The chemical problem on peptide-methionine (S)-S-oxide reductase is to cover two separate aromatic patches while also suiting the charged side chains around them. One patch is built from helices and edged with acids and lysines. The other lies beside a cysteine and polar loops with exposed backbone. The design is a 74-residue minibinder.

Target sequence: MNILNKATLGGGCFWCIEAVYRRIQGVSEVYSGYSGGALKSTANYKDVCKGNTGHAEVVQVLFDQNKVDYKDLLYIFFASHDPTTLNRQGNDEGEQYRSIIFYHSEQQKAIVNEVIKELQKEYKNPIVTQVVEFKEFYKAEDYHQGYYDINPNEGYCRAVISPKIKKIIQKYQTQLKPEYQ

Starting binder: SLENLSPGARARALGLPDPFREGFLAAMATVEDEEAEYERAVAELGLEPDPDPPFPATPKEAREWLHRRLEEQQ

Folding the sequences together gives this model.
Amino acid sequence: MNILNKATLGGGCFWCIEAVYRRIQGVSEVYSGYSGGALKSTANYKDVCKGNTGHAEVVQVLFDQNKVDYKDLLYIFFASHDPTTLNRQGNDEGEQYRSIIFYHSEQQKAIVNEVIKELQKEYKNPIVTQVVEFKEFYKAEDYHQGYYDINPNEGYCRAVISPKIKKIIQKYQTQLKPEYQ
Amino acid sequence: SLENLSPGARARALGLPDPFREGFLAAMATVEDEEAEYERAVAELGLEPDPDPPFPATPKEAREWLHRRLEEQQ
């Protein structure tokens, strides 16, 4: 398999993170899925929601490093969720919502560690983001893909996802794809 | 060449303010409670409970409720 510019990141509900990254200039694809668990057979929403599979909800981001590089994506990652709560993201409790980065190379691992060290002083509590070697990405069910953009008027999208996207849009306006500026 | 660098990478190479780092810092300055944001959004949007089932009280319940409906649609 050719090495592609990929990032695999978990920071709570993957619908929220997917929507953020789909708007960033230089990001060509974003897939919602599961990583970190031992079994492909449990890499589905029903089993992962039980909170005992080892899988995290993640997005896999394909990107053009000449337009947005890995470090840029990490700043967005930390801007988009709370990395200081173990096995939880806000009111979403469970290991599937943990802050986690699956690195695809030793270079990515080094950049992650550098960014975490840099950003720790901005947080009152320790960053608990797991930094783990990437093994496998299991794409989530088709109805999860692009969910926010297909269903922007659904209550959850309006009440939860849209406020998060609005926050990011305001802080990263010049970095958004032209159609979202 | 600098033309082949992302805006963030270019800024870092030149010792200029990094737009992605600055975006992070700006986001940190506006930290809000997720449940309070949800309650405000529901009120501002005028969302009313689905009579059967009612619209959930929390973001987590809303996500779980929506997933059940999607599964029922096959």

All structures and binding outcomes here are computed predictions, untested by experiment. Each trial mutates the template, meaning the best design so far, and is compared with it. Mutated residues belong to the binder, and the partners they contact belong to the target.

## Trial 1: K60→Q and R63→H

In helix 4, K60 rests on N91, while R63 lies against C13, Y97 and Y156 and forms a salt bridge with E57. After both mutations, the binder is predicted to match the template in affinity.

Q60 hydrogen-bonds with D92 and the E93 backbone. H63 touches C13, W15 and Y156 but gives up the salt bridge, and binder H67 loses its hydrogen bond to target Y45. Gains and losses may cancel, and the template stays.

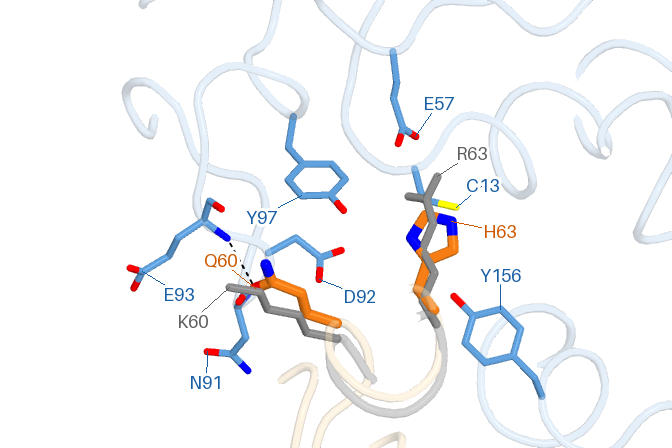
R63→H and K60→Q near target C13, E57, D92 and Y156, with old side chains gray, new ones orange and target residues blue. Here and below, any dashes link polar atoms that lie close in one sampled model; the description keeps to bonds found in a majority of the models.

## Trial 2: F20→Q and H67→R

F20, in helix 2, sits among V68, D72, Y75, I76, Y172 and Q175. H67, in helix 4, touches W15 and hydrogen-bonds to Y45. The pair is worth a look because it severely impairs predicted binding.

No reliable bound arrangement emerges, so there are no new contacts to read. Putting a polar amide in a largely hydrophobic pocket is a plausible cause, but R67 may share the blame. Both are discarded.

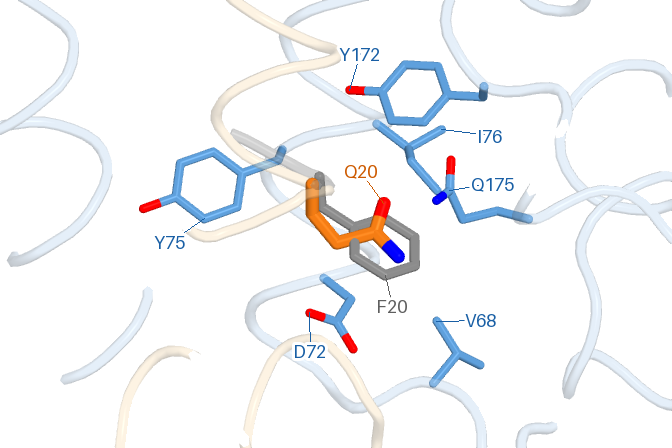
F20→Q with target V68, D72, Y75, I76, Y172 and Q175.

## Trial 3: S6→T and H67→Q

Loop residue S6 lies along K67 and V68, pairs backbone to backbone with N66 and hydrogen-bonds to D72. H67 again starts against W15 and Y45. This variant probably binds worse, according to the prediction.

T6 hydrogen-bonds to D69 in place of N66 and D72. Q67 only rests against Y45, and binder F24 slips off target Y75. A shifted loop or the missing histidine ring could be responsible, and neither mutation is kept.

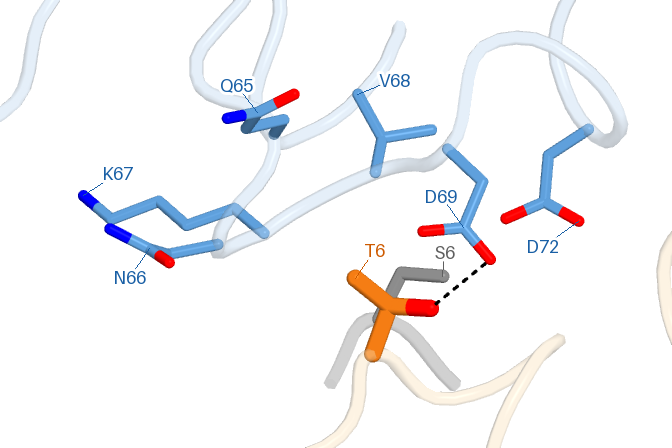
S6→T beside target N66, K67, V68, D69 and D72.

## Trial 4: F24→L

F24, in helix 2, fills a pocket formed by Y75, F78, A79, L119, E122 and Y123, and its backbone hydrogen-bonds to Y172. The predicted interface with leucine is likely as good as the template's.

L24 keeps the first four partners and the backbone bond but no longer reaches E122 or Y123. Binder R21 gains a salt bridge with target E122, while binder A27 leaves A79. Covering the hydrophobic core of the pocket seems sufficient. The template retains F24.

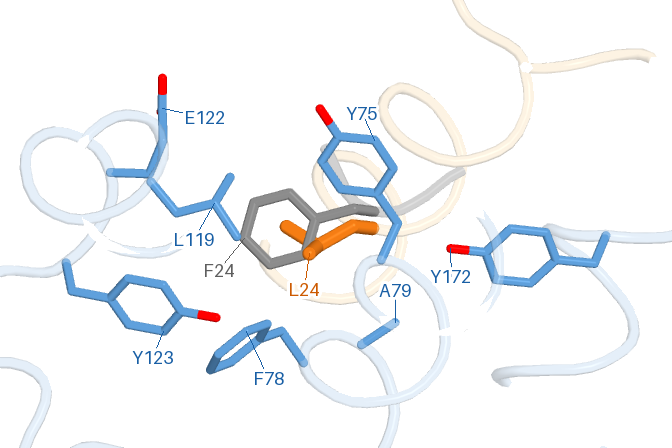
F24→L among target Y75, F78, A79, L119, E122, Y123 and Y172.

## Trial 5: M28→R and P59→A

M28, in helix 2, leans on E122 and Y123, and P59, at the start of helix 4, touches V160. After these mutations, the binder is expected to gain affinity over the template.

R28 stays on Y123 and adds a hydrogen bond to the E122 backbone. A59 settles against C13 and Y97, with a backbone hydrogen bond to D92. Elsewhere, binder T30, E37 and F55 pick up target K167, P163 and A159 respectively, while binder E35 and K60 lose contacts with N91.

Arginine suits an acidic rim, and replacing proline frees a backbone NH and may let helix 4 reseat. The two effects cannot be separated. Both mutations enter the template.

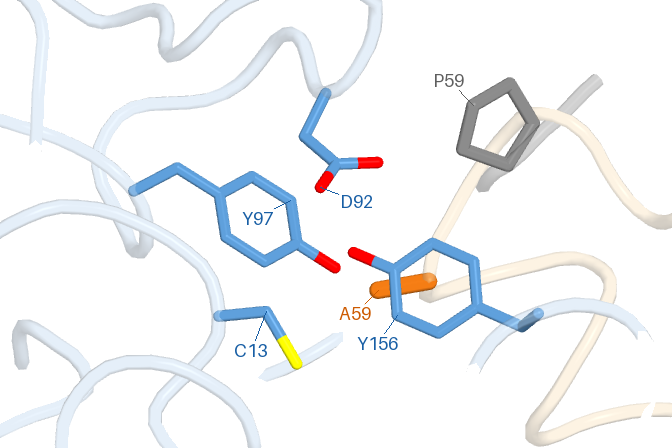
P59→A near target C13, D92, Y97 and Y156, with the old binder laid onto the new pose.

## Trial 6: P53→N

P53, in the loop between helices 3 and 4, rests on E154. The mutation deserves attention because it improves predicted binding.

N53 keeps that contact and hydrogen-bonds to the backbone of N153 and G155, although binder F55 leaves target A159. An amide can satisfy exposed peptide groups that a proline ring cannot, which likely explains the gain. N53 is carried forward.

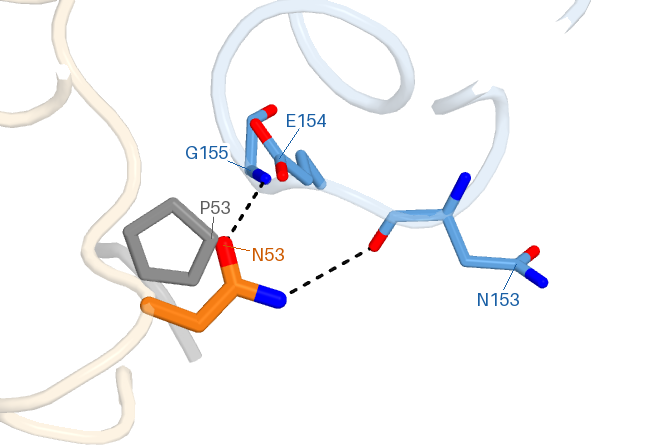
P53→N beside target N153, E154 and G155.

## Trial 7: F24→L on the updated template

With R28, N53 and A59 in place, F24 still spans its pocket from Y75 to Y123. The leucine variant is predicted to bind about equally well.

L24 again holds Y75, F78, A79, L119 and the Y172 bond while releasing E122 and Y123. No new salt bridge appears this time, which suggests that leucine needs no such compensation. F24 stays.

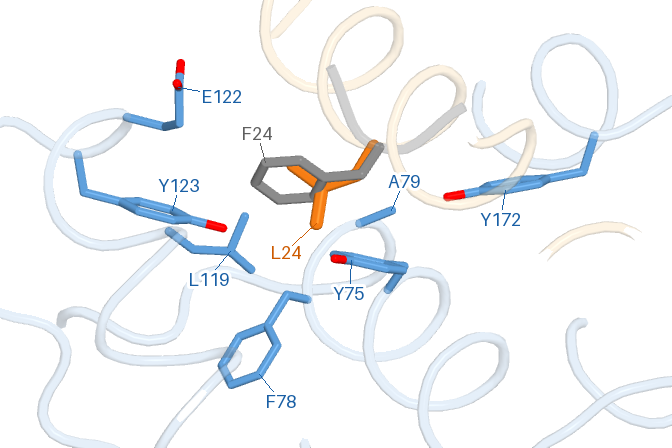
F24→L in the pocket of target Y75, F78, A79, L119, E122 and Y123.

## Trial 8: L5→Q and A26→L

Loop residue L5 only grazes N66, and A26 in helix 2 touches K171. The modelled interface is likely on a par with the template's.

Q5 and L26 find no new partners. Binder A27 and F55 regain target A79 and A159, while binder L70 loses Y143. Both mutated positions appear peripheral, with little surface to bury, and the template is unchanged.

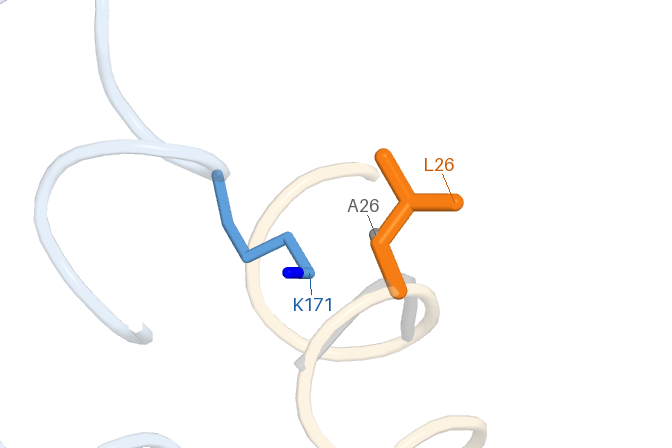
A26→L next to target K171.

## Trial 9: F24→W and L66→E

F24 occupies its usual pocket, and L66 in helix 4 lies against the rings of W15, Y143 and Y147. After the two mutations, the binder is predicted to lose affinity.

W24 keeps every pocket contact and adds a hydrogen bond to Y123. E66 hydrogen-bonds to Y147, but loses W15 and brings its negative charge close to E154. A carboxylate on an aromatic patch beside another acid is the likelier culprit, though tryptophan is not tested alone. Both are dropped.

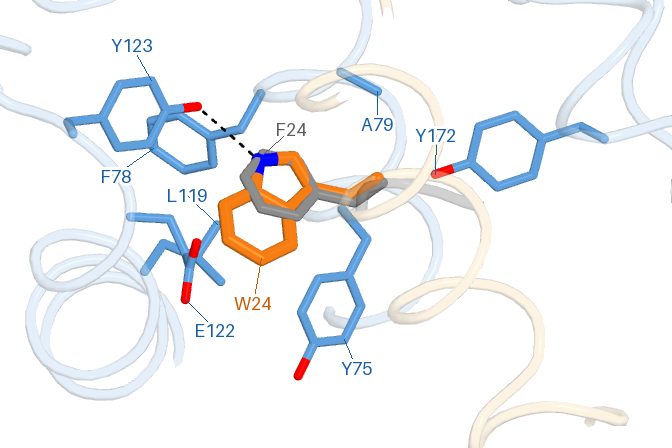
F24→W with target Y75, F78, A79, L119, E122, Y123 and Y172.

## Trial 10: L5→I

L5 has only its glancing contact with N66. The swap is informative because it leaves predicted binding where it was.

I5 brushes N66 just as lightly. As with glutamine, the side chain seems too far from the target to matter, and L5 remains.

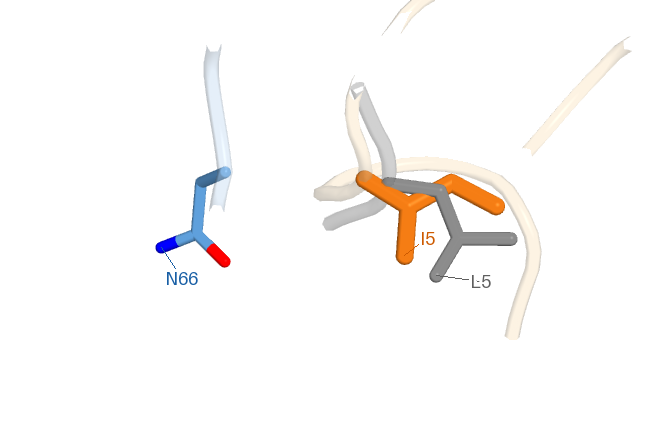
L5→I near target N66.

## Trial 11: P54→G

P54, next to binder N53 in the loop, makes only faint contact with G155 and Y156. The glycine variant probably binds far worse, by prediction.

G54 has no lasting partner. Binder N53 loses both hydrogen bonds to the target backbone, and binder P56 comes off Y156. New contacts from binder E35 to N91 and binder R63 to D92 do not compensate. Proline's rigid ring likely holds the loop in the shape its neighbours need, whereas glycine lets it wander. P54 is retained.

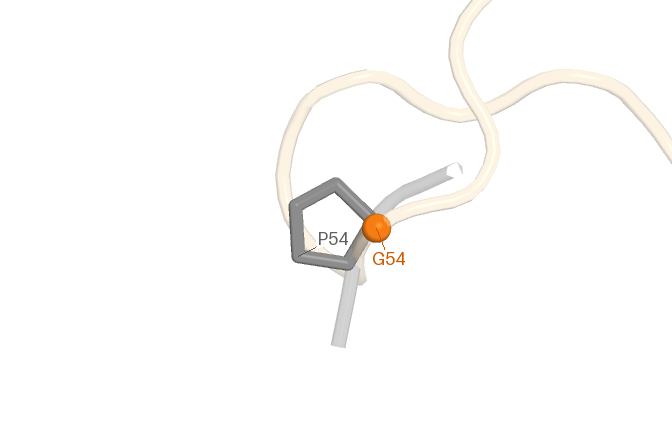
P54→G, with no target residue close enough to be drawn.

## Trial 12: F24→I and T58→K

F24 fills the helix 2 pocket, and T58, just before helix 4, rests on N91. The predicted interface is likely much poorer than the template's.

I24 keeps only Y75, A79 and L119, losing both F78 and the Y172 bond that leucine preserves. K58 trades N91 for a salt bridge with E93. Binder R21 gains a bridge to target E122, but binder T30 and E32 release K167, and binder N53 releases N153.

Isoleucine branches near the backbone and may fit poorly, while losing threonine may remove a cap from helix 4. Either could do the damage, and neither is kept.

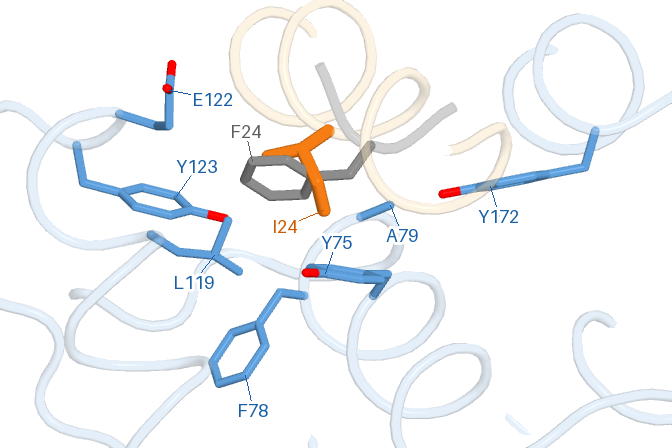
F24→I among target Y75, F78, A79, L119, E122, Y123 and Y172.

## Trial 13: A27→Q

A27, in helix 2, sits almost out of reach of A79, I168 and K171. After the mutation, predicted affinity is level with the template's.

Q27 reaches A79, K167 and I168 and hydrogen-bonds to K171, while binder L70 loses target Y143. The extra contacts bring no evident benefit, perhaps because pinning flexible side chains costs as much as it returns. A27 stays.

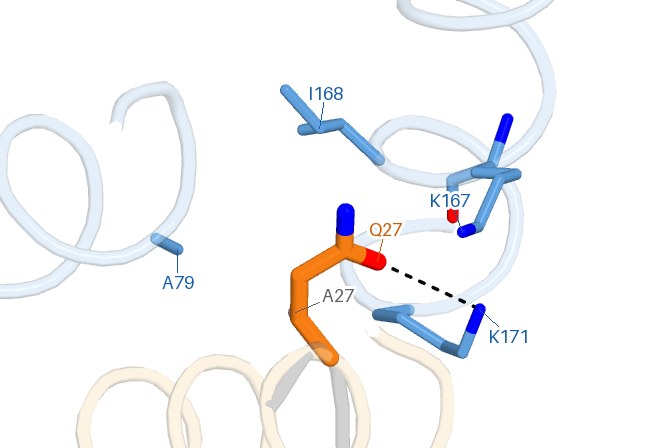
A27→Q with target A79, K167, I168 and K171.

## Trial 14: A26→F and E37→D

A26 touches K171, and E37 in helix 3 lies on P163 while forming a salt bridge with K167. This pair is of interest because it weakens predicted binding.

F26 still touches only K171. D37 keeps the bridge but loses P163, and binder T30 loses its backbone bond to target K167. The shorter acid may pull that lysine out of position, although the bulky phenylalanine could also contribute. Both are rejected.

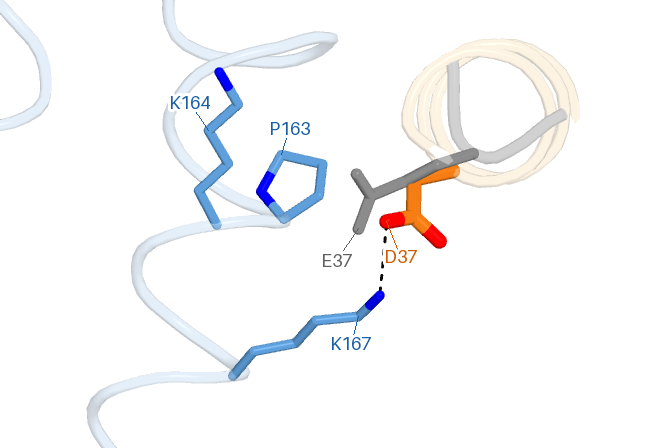
E37→D near target P163, K164 and K167.

## Trial 15: L25→I

L25, in helix 2, leans on E122. The isoleucine variant is expected to bind about equally well.

I25 makes the same contact, and binder A62 comes away from target W15. This rim position seems indifferent to where the side chain branches. The template keeps L25.

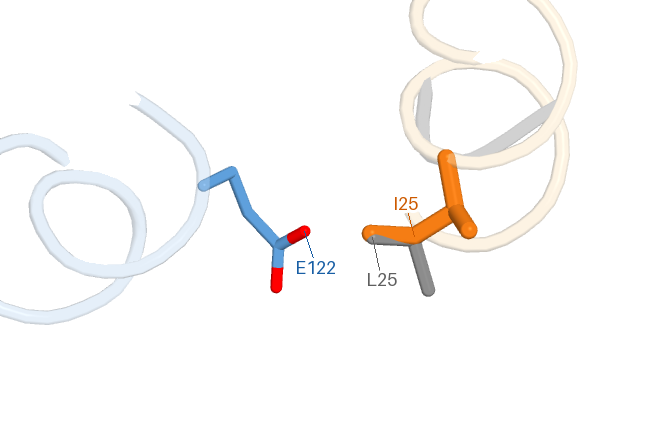
L25→I against target E122.

## Trial 16: F24→Y

F24 starts with its six pocket partners and the backbone bond to Y172. The computed interface with tyrosine is likely equal to the template's.

Y24 preserves all of these and adds a hydrogen bond to Y123. Elsewhere, binder N53 loses its bond to target N153, and binder A62 leaves W15. The hydroxyl may merely exchange water for a protein partner, and it is not adopted.

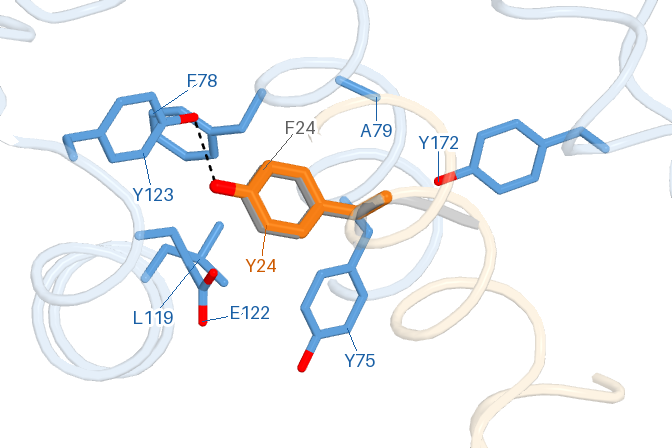
F24→Y with target Y75, F78, A79, L119, E122, Y123 and Y172.

## What the target asks of a binder

The best design comes from trial 6 and carries M28→R, P53→N and P59→A. It is predicted to bind far better than the start, with a confidently modelled interface.

Final binder: SLENLSPGARARALGLPDPFREGFLAARATVEDEEAEYERAVAELGLEPDPDNPFPATAKEAREWLHRRLEEQQ

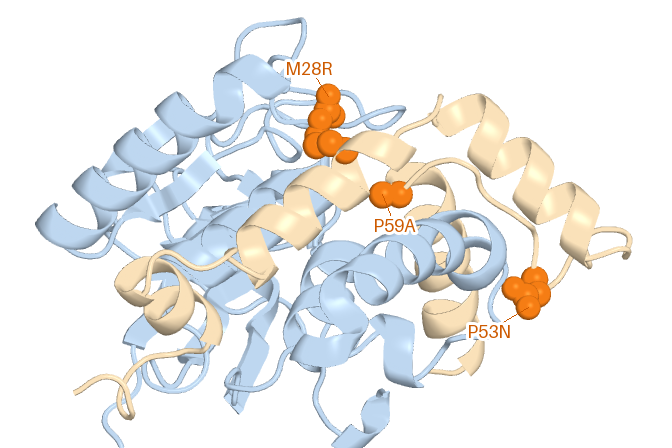
The whole final complex, with the target pale blue, the binder pale orange and side chains that differ from the start as orange spheres.

The predictions favor hydrophobic anchors on both aromatic patches. Binder F20 and position 24 cover the patch around target Y75, with phenylalanine, leucine and tyrosine about equal at 24. Binder A62, L66 and H67 cover the patch formed by target W15, Y45, Y143 and Y147. Arginine at 28 and alanine at 59 are favored as a pair, meeting target E122 and D92.

Between the patches, the predictions favor asparagine at binder position 53 to bond with the target backbone, and proline at 54, apparently to hold it there. Binder E32, E34 and E37 complement target K164 and K167. Binder positions 5, 25 and 27 accept the substitutions tried without predicted gain.

The clearest thing to avoid is glycine at 54. With less certainty, because each comes paired with another mutation, the predictions disfavor a polar residue at 20, isoleucine at 24, a shorter acid at 37, lysine at 58, an acid at 66 and replacing H67. Added contacts alone do not ensure a better prediction.